The target was a bacterial DUF3892 domain-containing protein, possibly represented here by a single domain.

Target sequence: MTKARRVPLHRESDKELVGYLVQDATGWQAQTVFGYTIERTEDRATAELILREHGMSVLTGVWQYFDRDEQSWHACVLKEVQEHQVTIMRTNAMGYQDPNDYKKVTLQRPTDSDLIKA

Starting minibinder sequence: SEEKFIRLARRLQDLYAEAARGMTLKKVNKLQEVRIEFGQELQKLARTRPEGVLDFQEDFVEEFEELIEESGVPNVDPEELRGRLEKLEERYDQ

Computed backbone of the complex, before any changes:
């Protein structure tokens, strides 16, 4: 298998990193700054458009993480996002904290088995 | 307190409006920090209601998000937000 090559995409106006483009055998992946695949597309230009329009805003919605202690999925928001590390805060389905279920988890290099967009 | 909750709601609206002009990772992290704090204050207000704490929270969030969507601008009147909260509290105090 060929190693996937990540191409960083920066916004021209302020040089902000908005995500990564990853080519695979079937086309292109538009990935967030922490490597979550937002969408797969056949051509690169479409993946670039997805990142420019959605790459940062998708981070502010409700996500689902897998809690290893409880062996179940739970709603969360991304409290802090870094390139290879995401800190989540457990929430109710609307993305607001439940006072009886206070949990903050830092995930290292999360995958789709750890963290997915709801 | 209710006053802190209203200030956080306004700050969150301002951050959403600023983000609409160009989201950055720093803005994402800041917005989420404020959203978490806002949710904590909302929970404190909901806990002062004897029944329907979760239903109160859900109804208020729907009203708040509708208010942001209707305004389309970053300057929603804090008194209007307070008025919507007061009406919702009256509904759940029955």
């Amino acid at each position: 298998m060929t190693k996937a090559r990540r191409v960083p995409l920066h916004r021209e106006s302020d040089k902000e990193l908005v995500g990564y483009l990853v080519q695979d055998a079937t086309g292109w992946q538009a990935q967030t700054v922490f490597g979550y695949t937002i969408e797969r597309t056949e051509d690169r230009a479409t993946a670039e458009l997805i990142l420019r329009e959605h790459g940062m805003s998708v981070l502010t919605g409700v996500w689902q993480y897998f809690d290893r202690d409880e062996q179940s999925w739970h709603a969360c928001v991304l409290k802090e996002v870094q390139e290879h590390q995401v800190t989540i805060m457990r929430t109710n389905a609307m993305g607001y904290q439940d006072p009886n279920d206070y949990k903050k988890v830092t995930l290292q290099r999360p995958t789709d088995s750890d963290l997915i967009k709801a | 307190s209710e006053e802190k909750f209203i200030r956080l709601a306004r700050r969150l609206q301002d951050l959403y409006a600023e983000a609409a002009r160009g989201m950055t990772l720093k803005k994402v992290n800041k917005l989420q920090e404020v959203r978490i704090e806002f949710g904590q204050e909302l929970q404190k207000l909901a806990r002062t209601r004897p029944e329907g704490v979760l239903d109160f929270q859900e109804d208020f969030v729907e009203e708040f998000e509708e208010l942001i969507e209707e305004s389309g601008v970053p300057n929603v009147d804090p008194e209007e937000l307070r008025g919507r909260l007061e009406k919702l509290e009256e509904r759940y105090d029955q």

All structures were computed, so every effect on binding described here is a prediction and not a measurement.

## Variant 1: R35E + E58R

R35E + E58R gave a predicted loss, and the starting design remained the reference. Binder Arg35, in helix 2, had hydrogen-bonded to the target backbone at Thr60, Met94 and Gly95, while Glu58 in helix 3 had no stable contact. The variant could not be placed reliably. Glutamate cannot donate hydrogen bonds to backbone carbonyls as arginine can, a plausible cause, though the mutations were not separated.

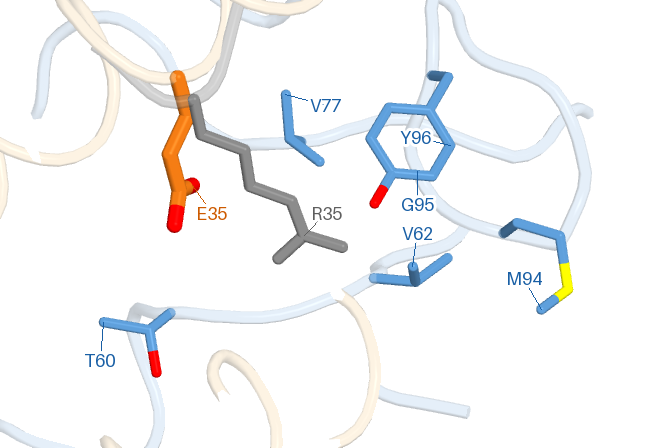
R35E with the old side chain in gray, the new one in orange and target residues, including Thr60, Met94 and Gly95, in blue. The close-ups each come from a single predicted structure, whose polar contacts are dashed; the discussion ignores those that don't recur across predictions.

## Variant 2: I36L + F38A

I36L + F38A was predicted to be harmless but brought no gain. Leucine kept binder Ile36's contacts with target Val77 and Met89 and exchanged Lys79 for Gln97; binder Gln32 also lost Lys79. Alanine gave up binder Phe38's packing against target Tyr96. A similar hydrophobic residue seemed acceptable at 36 and the ring at 38 dispensable, unless their effects cancelled.

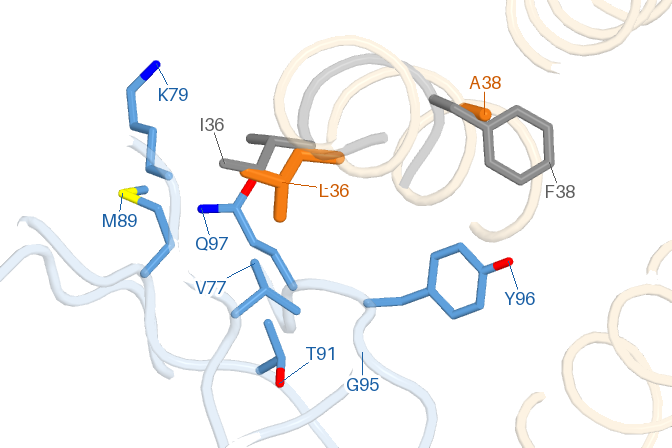
I36L + F38A with target Val77, Lys79, Met89, Tyr96 and Gln97.

## Variant 3: Q57N

With Q57N, the modelled interface was essentially unchanged. Neither glutamine nor the shorter asparagine held a consistent target contact from this helix 3 position. Elsewhere, binder Val28 lost its contact with target Thr60, at no evident cost.

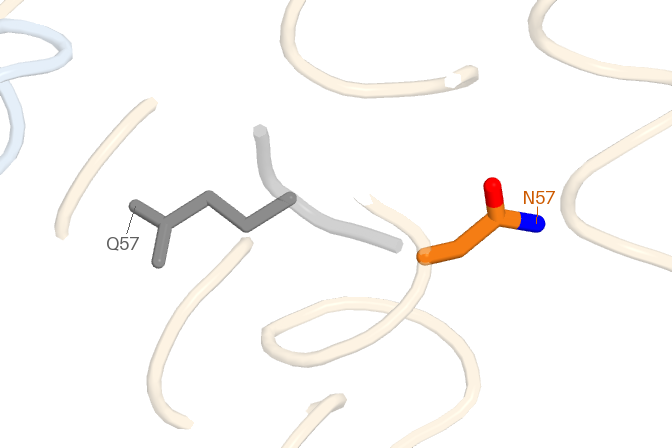
Q57N, with the old binder overlaid on the new pose and no target residue near enough to draw.

## Variant 4: A17G

A17G produced a predicted gain and became the reference. Binder position 17, in helix 1, had no persistent target contact as alanine or glycine, so the contacts did not explain the result. Glycine usually loosens a helix, and any benefit was presumably indirect.

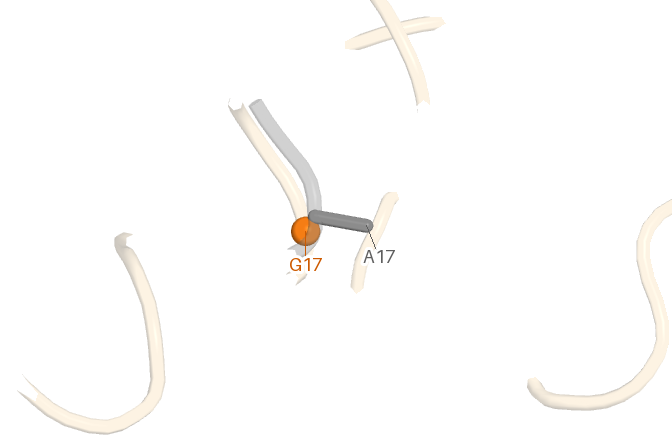
A17G, with no target residue close enough to be shown.

## Variant 5: L54K

L54K made no appreciable difference to predicted binding. Neither residue engaged the target steadily from this part of binder helix 3, which probably explained why a charge could replace a hydrophobic side chain.

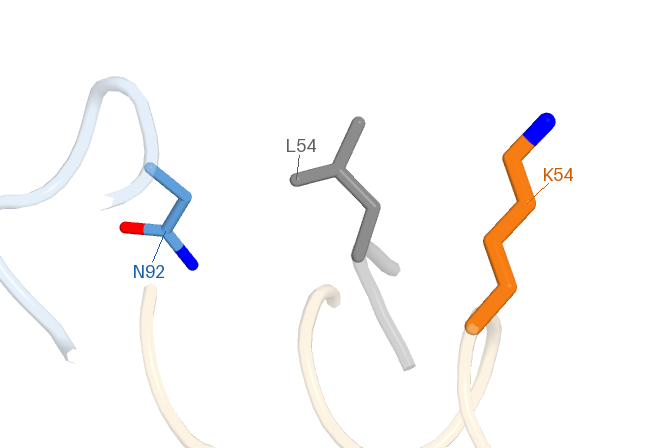
L54K with target Asn92.

## Variant 6: L25F

The modelled interface deteriorated sharply with L25F. Binder Leu25, at the start of helix 2, had packed against target Val33, Met56 and Val81 and made a backbone hydrogen bond to Glu16. No dependable pose emerged for the variant. Phenylalanine preserved the hydrophobic character, so its different shape may have been hard to accommodate in this particular binder background.

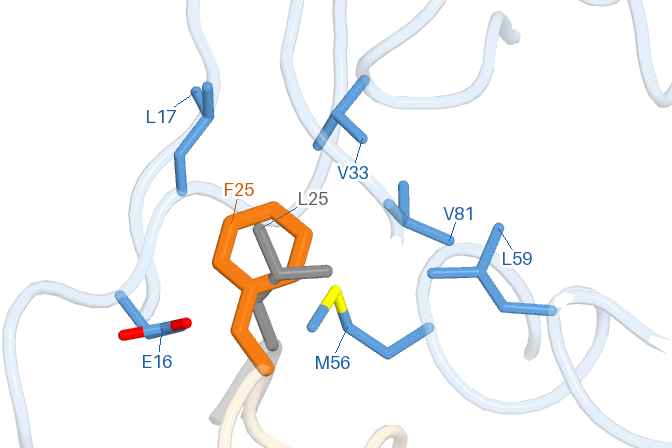
L25F with target Glu16, Val33, Met56 and Val81.

## Variant 7: I36S + R47I

I36S + R47I was predicted to be very harmful, and the binding mode became uncertain. Binder Ile36 had covered target Val77, Lys79 and Met89, whereas Arg47, farther along helix 2, only grazed Pro99 and Asn100. A small polar serine would leave that largely nonpolar patch poorly covered, making it the likelier cause, although it was not tested alone.

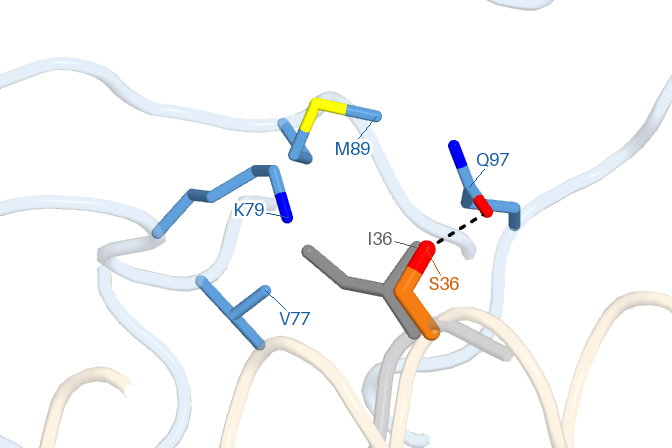
I36S with target Val77, Lys79, Met89 and Gln97.

## Variant 8: Q43M

Q43M was neutral in the predictions. Methionine lay against target Asp98 and Pro99 just as binder Gln43 had. This loop contact apparently needed a side chain of suitable reach more than it needed an amide.

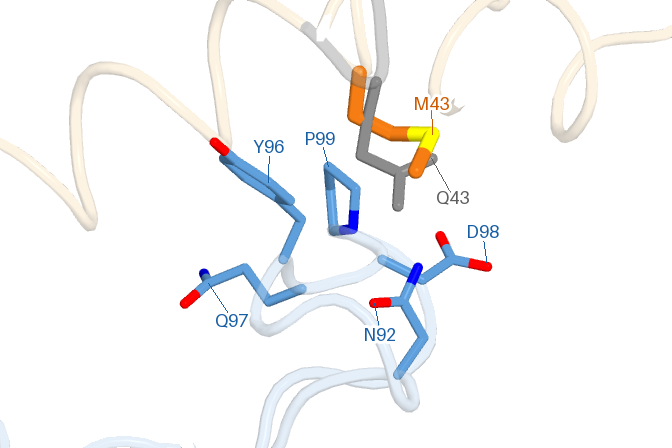
Q43M with target residues including Asp98 and Pro99.

## Variant 9: V61L

A predicted loss followed V61L. Both valine and leucine packed against target Met94 and Tyr96 from binder helix 3, so the contacts offered no clear explanation. The longer leucine may have fitted less comfortably against this target loop.

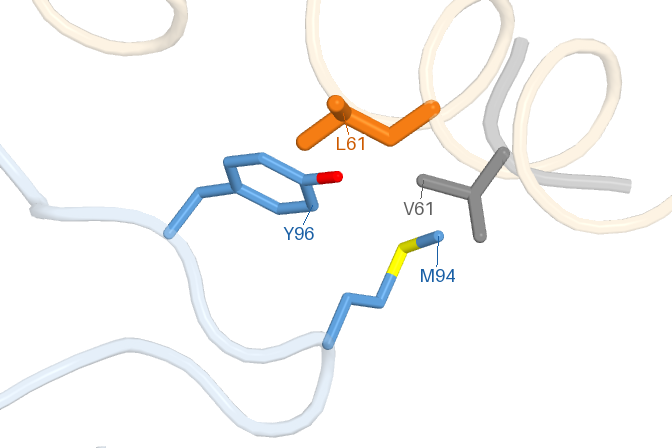
V61L with target Met94 and Tyr96.

## Variant 10: G22L + R47K

Under G22L + R47K, the modelled interface deteriorated. Binder Gly22, in the loop before helix 2, had only brushed target Arg11, and leucine packed against it. Lysine at binder position 47 lost arginine's marginal contact with target Pro99 and Asn100. The added packing did not secure a gain, and the loss could not be assigned to either mutation.

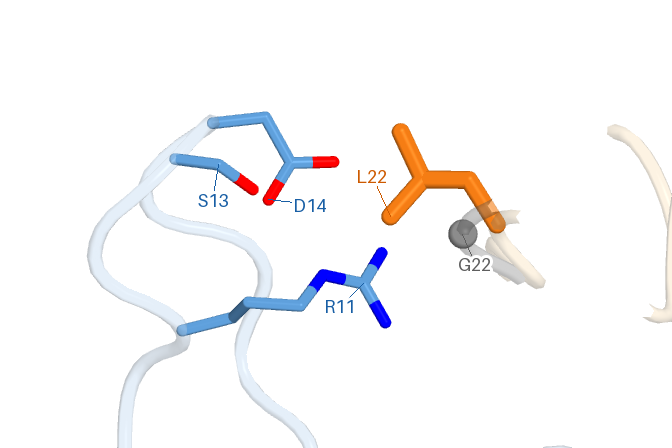
G22L with target Arg11, Ser13 and Asp14.

## Variant 11: I36P

I36P caused a large predicted loss and left no credible pose. Binder Ile36 had rested on target Val77, Lys79 and Met89 from the middle of helix 2. Proline lacks both isoleucine's reach and a backbone NH, so it probably weakened that packing while distorting the helix.

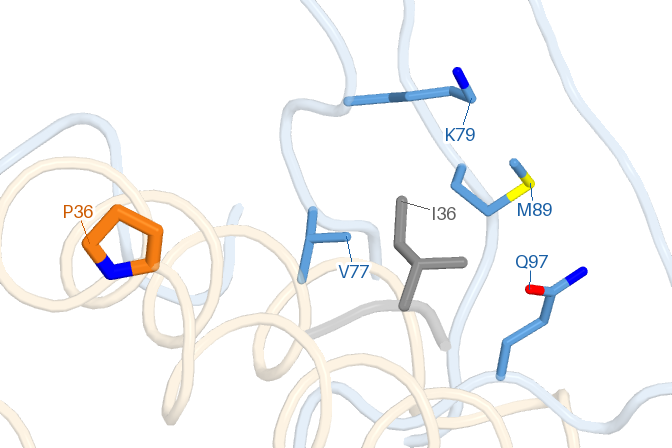
I36P overlaid on the earlier design's pose, with target Val77, Lys79, Met89 and Gln97.

## Variant 12: N29W + R47T

N29W + R47T was predicted to be severely harmful, with no well-defined complex. Binder Asn29 had packed against target Glu80 and hydrogen-bonded to the backbone of Val81, while Arg47 was peripheral. Bulky tryptophan would struggle to reproduce a small amide's fit against this target strand, though a contribution from R47T could not be excluded.

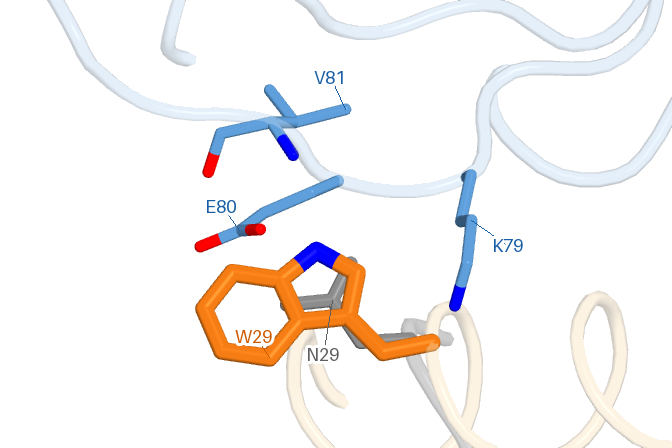
N29W with target Lys79, Glu80 and Val81.

## Variant 13: Q57S

Q57S registered as a predicted loss. In the reference, binder Gln57 made glancing contact with target Asn92, and serine had no lasting contact. So faint an interaction explained little. Asparagine had been tolerated before A17G, hinting that an amide or some length was useful here.

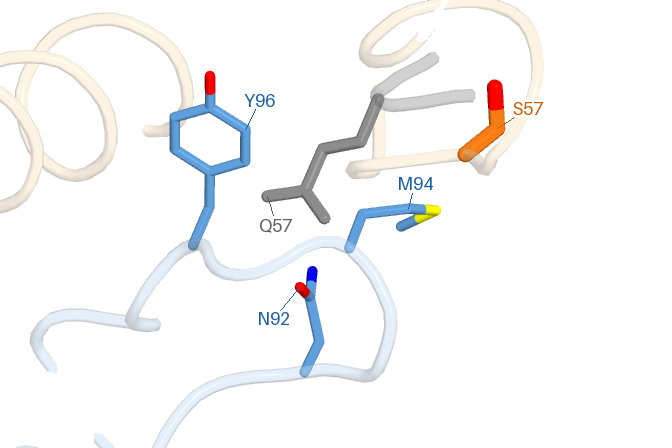
Q57S with target Asn92, Met94 and Tyr96.

## Variant 14: L25Y + R35F

The modelled interface deteriorated greatly with L25Y + R35F, and the binder's placement was unresolved. Tyrosine brought a hydroxyl to the position where binder Leu25 had met target Val33, Met56 and Val81. Phenylalanine could not replace binder Arg35's hydrogen bonds to the target backbone at Met94 and Gly95, even if it could pack on Tyr96 as arginine had. Either change might have been sufficient.

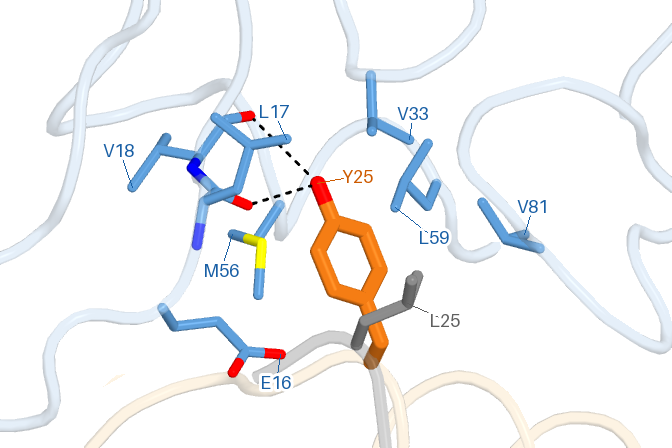
L25Y with target Glu16, Val33, Met56 and Val81.

## Variant 15: V28F + Q43E

V28F + Q43E left predicted binding about level. At binder position 28, phenylalanine kept target Leu59 and Thr60, lost Met56 and reached Leu78 and Val81. Glutamate at 43 kept target Pro99 but lost Asp98, perhaps through charge repulsion. The pose shifted: binder Gln32 stopped packing on target Thr60 and Leu78, and binder Arg35 lost its bond to the Met94 backbone. The new contacts seemed to be traded for old ones.

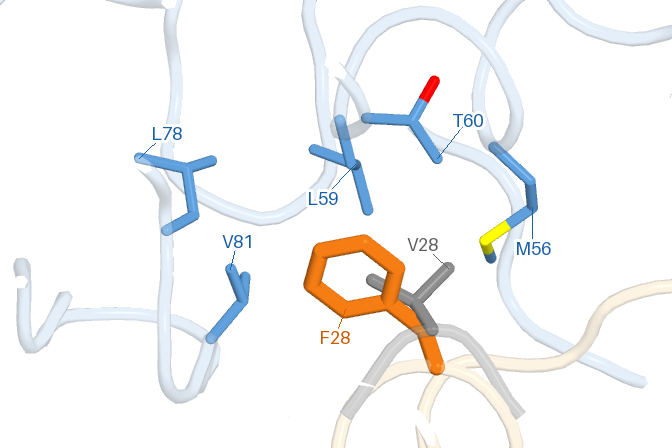
V28F with target Met56, Leu59, Thr60, Leu78 and Val81.

## Variant 16: R35M

R35M alone brought a large predicted loss, with no trustworthy binding geometry. Binder Arg35 had packed on target Tyr96 and hydrogen-bonded to the backbone of Met94 and Gly95. Methionine offers a long, flexible side chain but no donors, suggesting that arginine's charged, hydrogen-bonding tip mattered. This was consistent with the losses in the variants carrying glutamate or phenylalanine here.

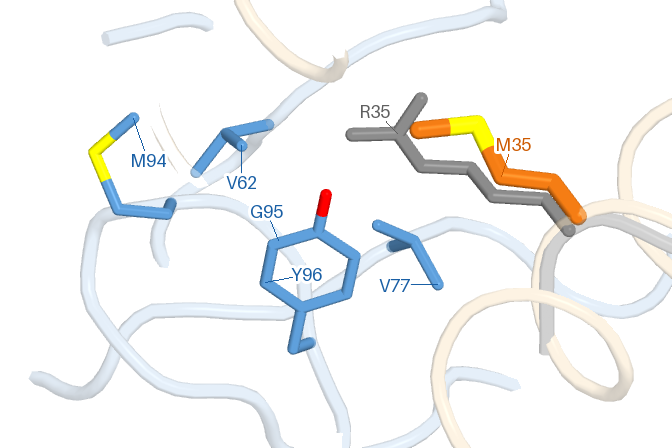
R35M with target Met94, Gly95 and Tyr96.

## Variant 17: G22Q + L25F

With G22Q + L25F, the modelled interface improved greatly, and this variant became the reference. Binder Gln22 made a backbone hydrogen bond to target Arg11, which glycine had scarcely reached. Phe25 kept target Val33 and Met56 but lost leucine's contacts with Val81 and Glu16. Binder helix 1 joined in, with Phe5 against target Met94 and Tyr96, and Ala9 against Met94. Meanwhile, binder Met23 lost target Met56, Val28 lost Thr60, and Arg35 lost its bond to Met94.

Because L25F alone had been very harmful in the predictions, Gln22 may have adjusted the loop so that the ring could fit. G22Q was never tested alone, so whether Phe25 helped or was merely tolerated remained open.

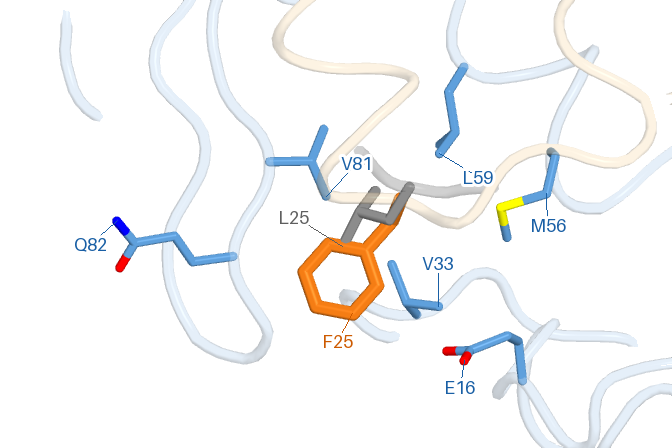
L25F with target residues including Val33, Met56 and Val81.

## The final design and the target's preferences

The best design overall carried A17G + G22Q + L25F. It had a confidently modelled interface and a large predicted gain over the start.

Final sequence: SEEKFIRLARRLQDLYGEAARQMTFKKVNKLQEVRIEFGQELQKLARTRPEGVLDFQEDFVEEFEELIEESGVPNVDPEELRGRLEKLEERYDQ

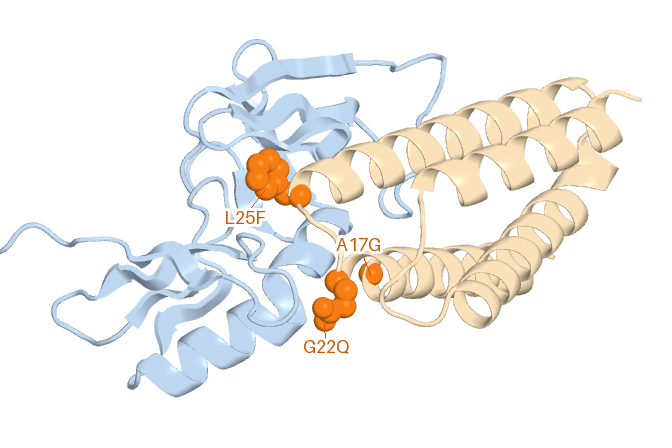
The final complex, with the target in pale blue, the binder in pale orange and side chains that differ from the start as orange spheres.

The predictions favored a binder anchored by helix 2. Its best-supported requirements were arginine at 35, bonded to the target backbone (at Thr60 in the final model), and isoleucine or leucine at 36, over target Val77 and Met89. Binder Asn29 and Gln32 bonded to the target backbone at Val81 and Leu78, and Gln40 to target Gln97. These polar residues appeared worth keeping, though none was mutated alone.

Around target Val33, Met56 and Leu59, the models favored hydrophobic side chains at binder positions 25 and 28, with Phe25 succeeding only alongside Gln22, next to target Arg11. The target's Met94 and Tyr96 were covered by binder Phe5 and Ala9, with Phe38, Leu42 and a hydrogen bond from Gln57 also engaging Tyr96. Gly17 was favored for unexplained reasons, and binder positions 43 and 54 looked permissive.

The predictions argued against replacing binder Arg35, or introducing proline at 36, serine at 57 or leucine at 61. Serine at 36, tryptophan at 29, tyrosine at 25 and leucine at 22 were also suspect, on the weaker evidence of paired mutations.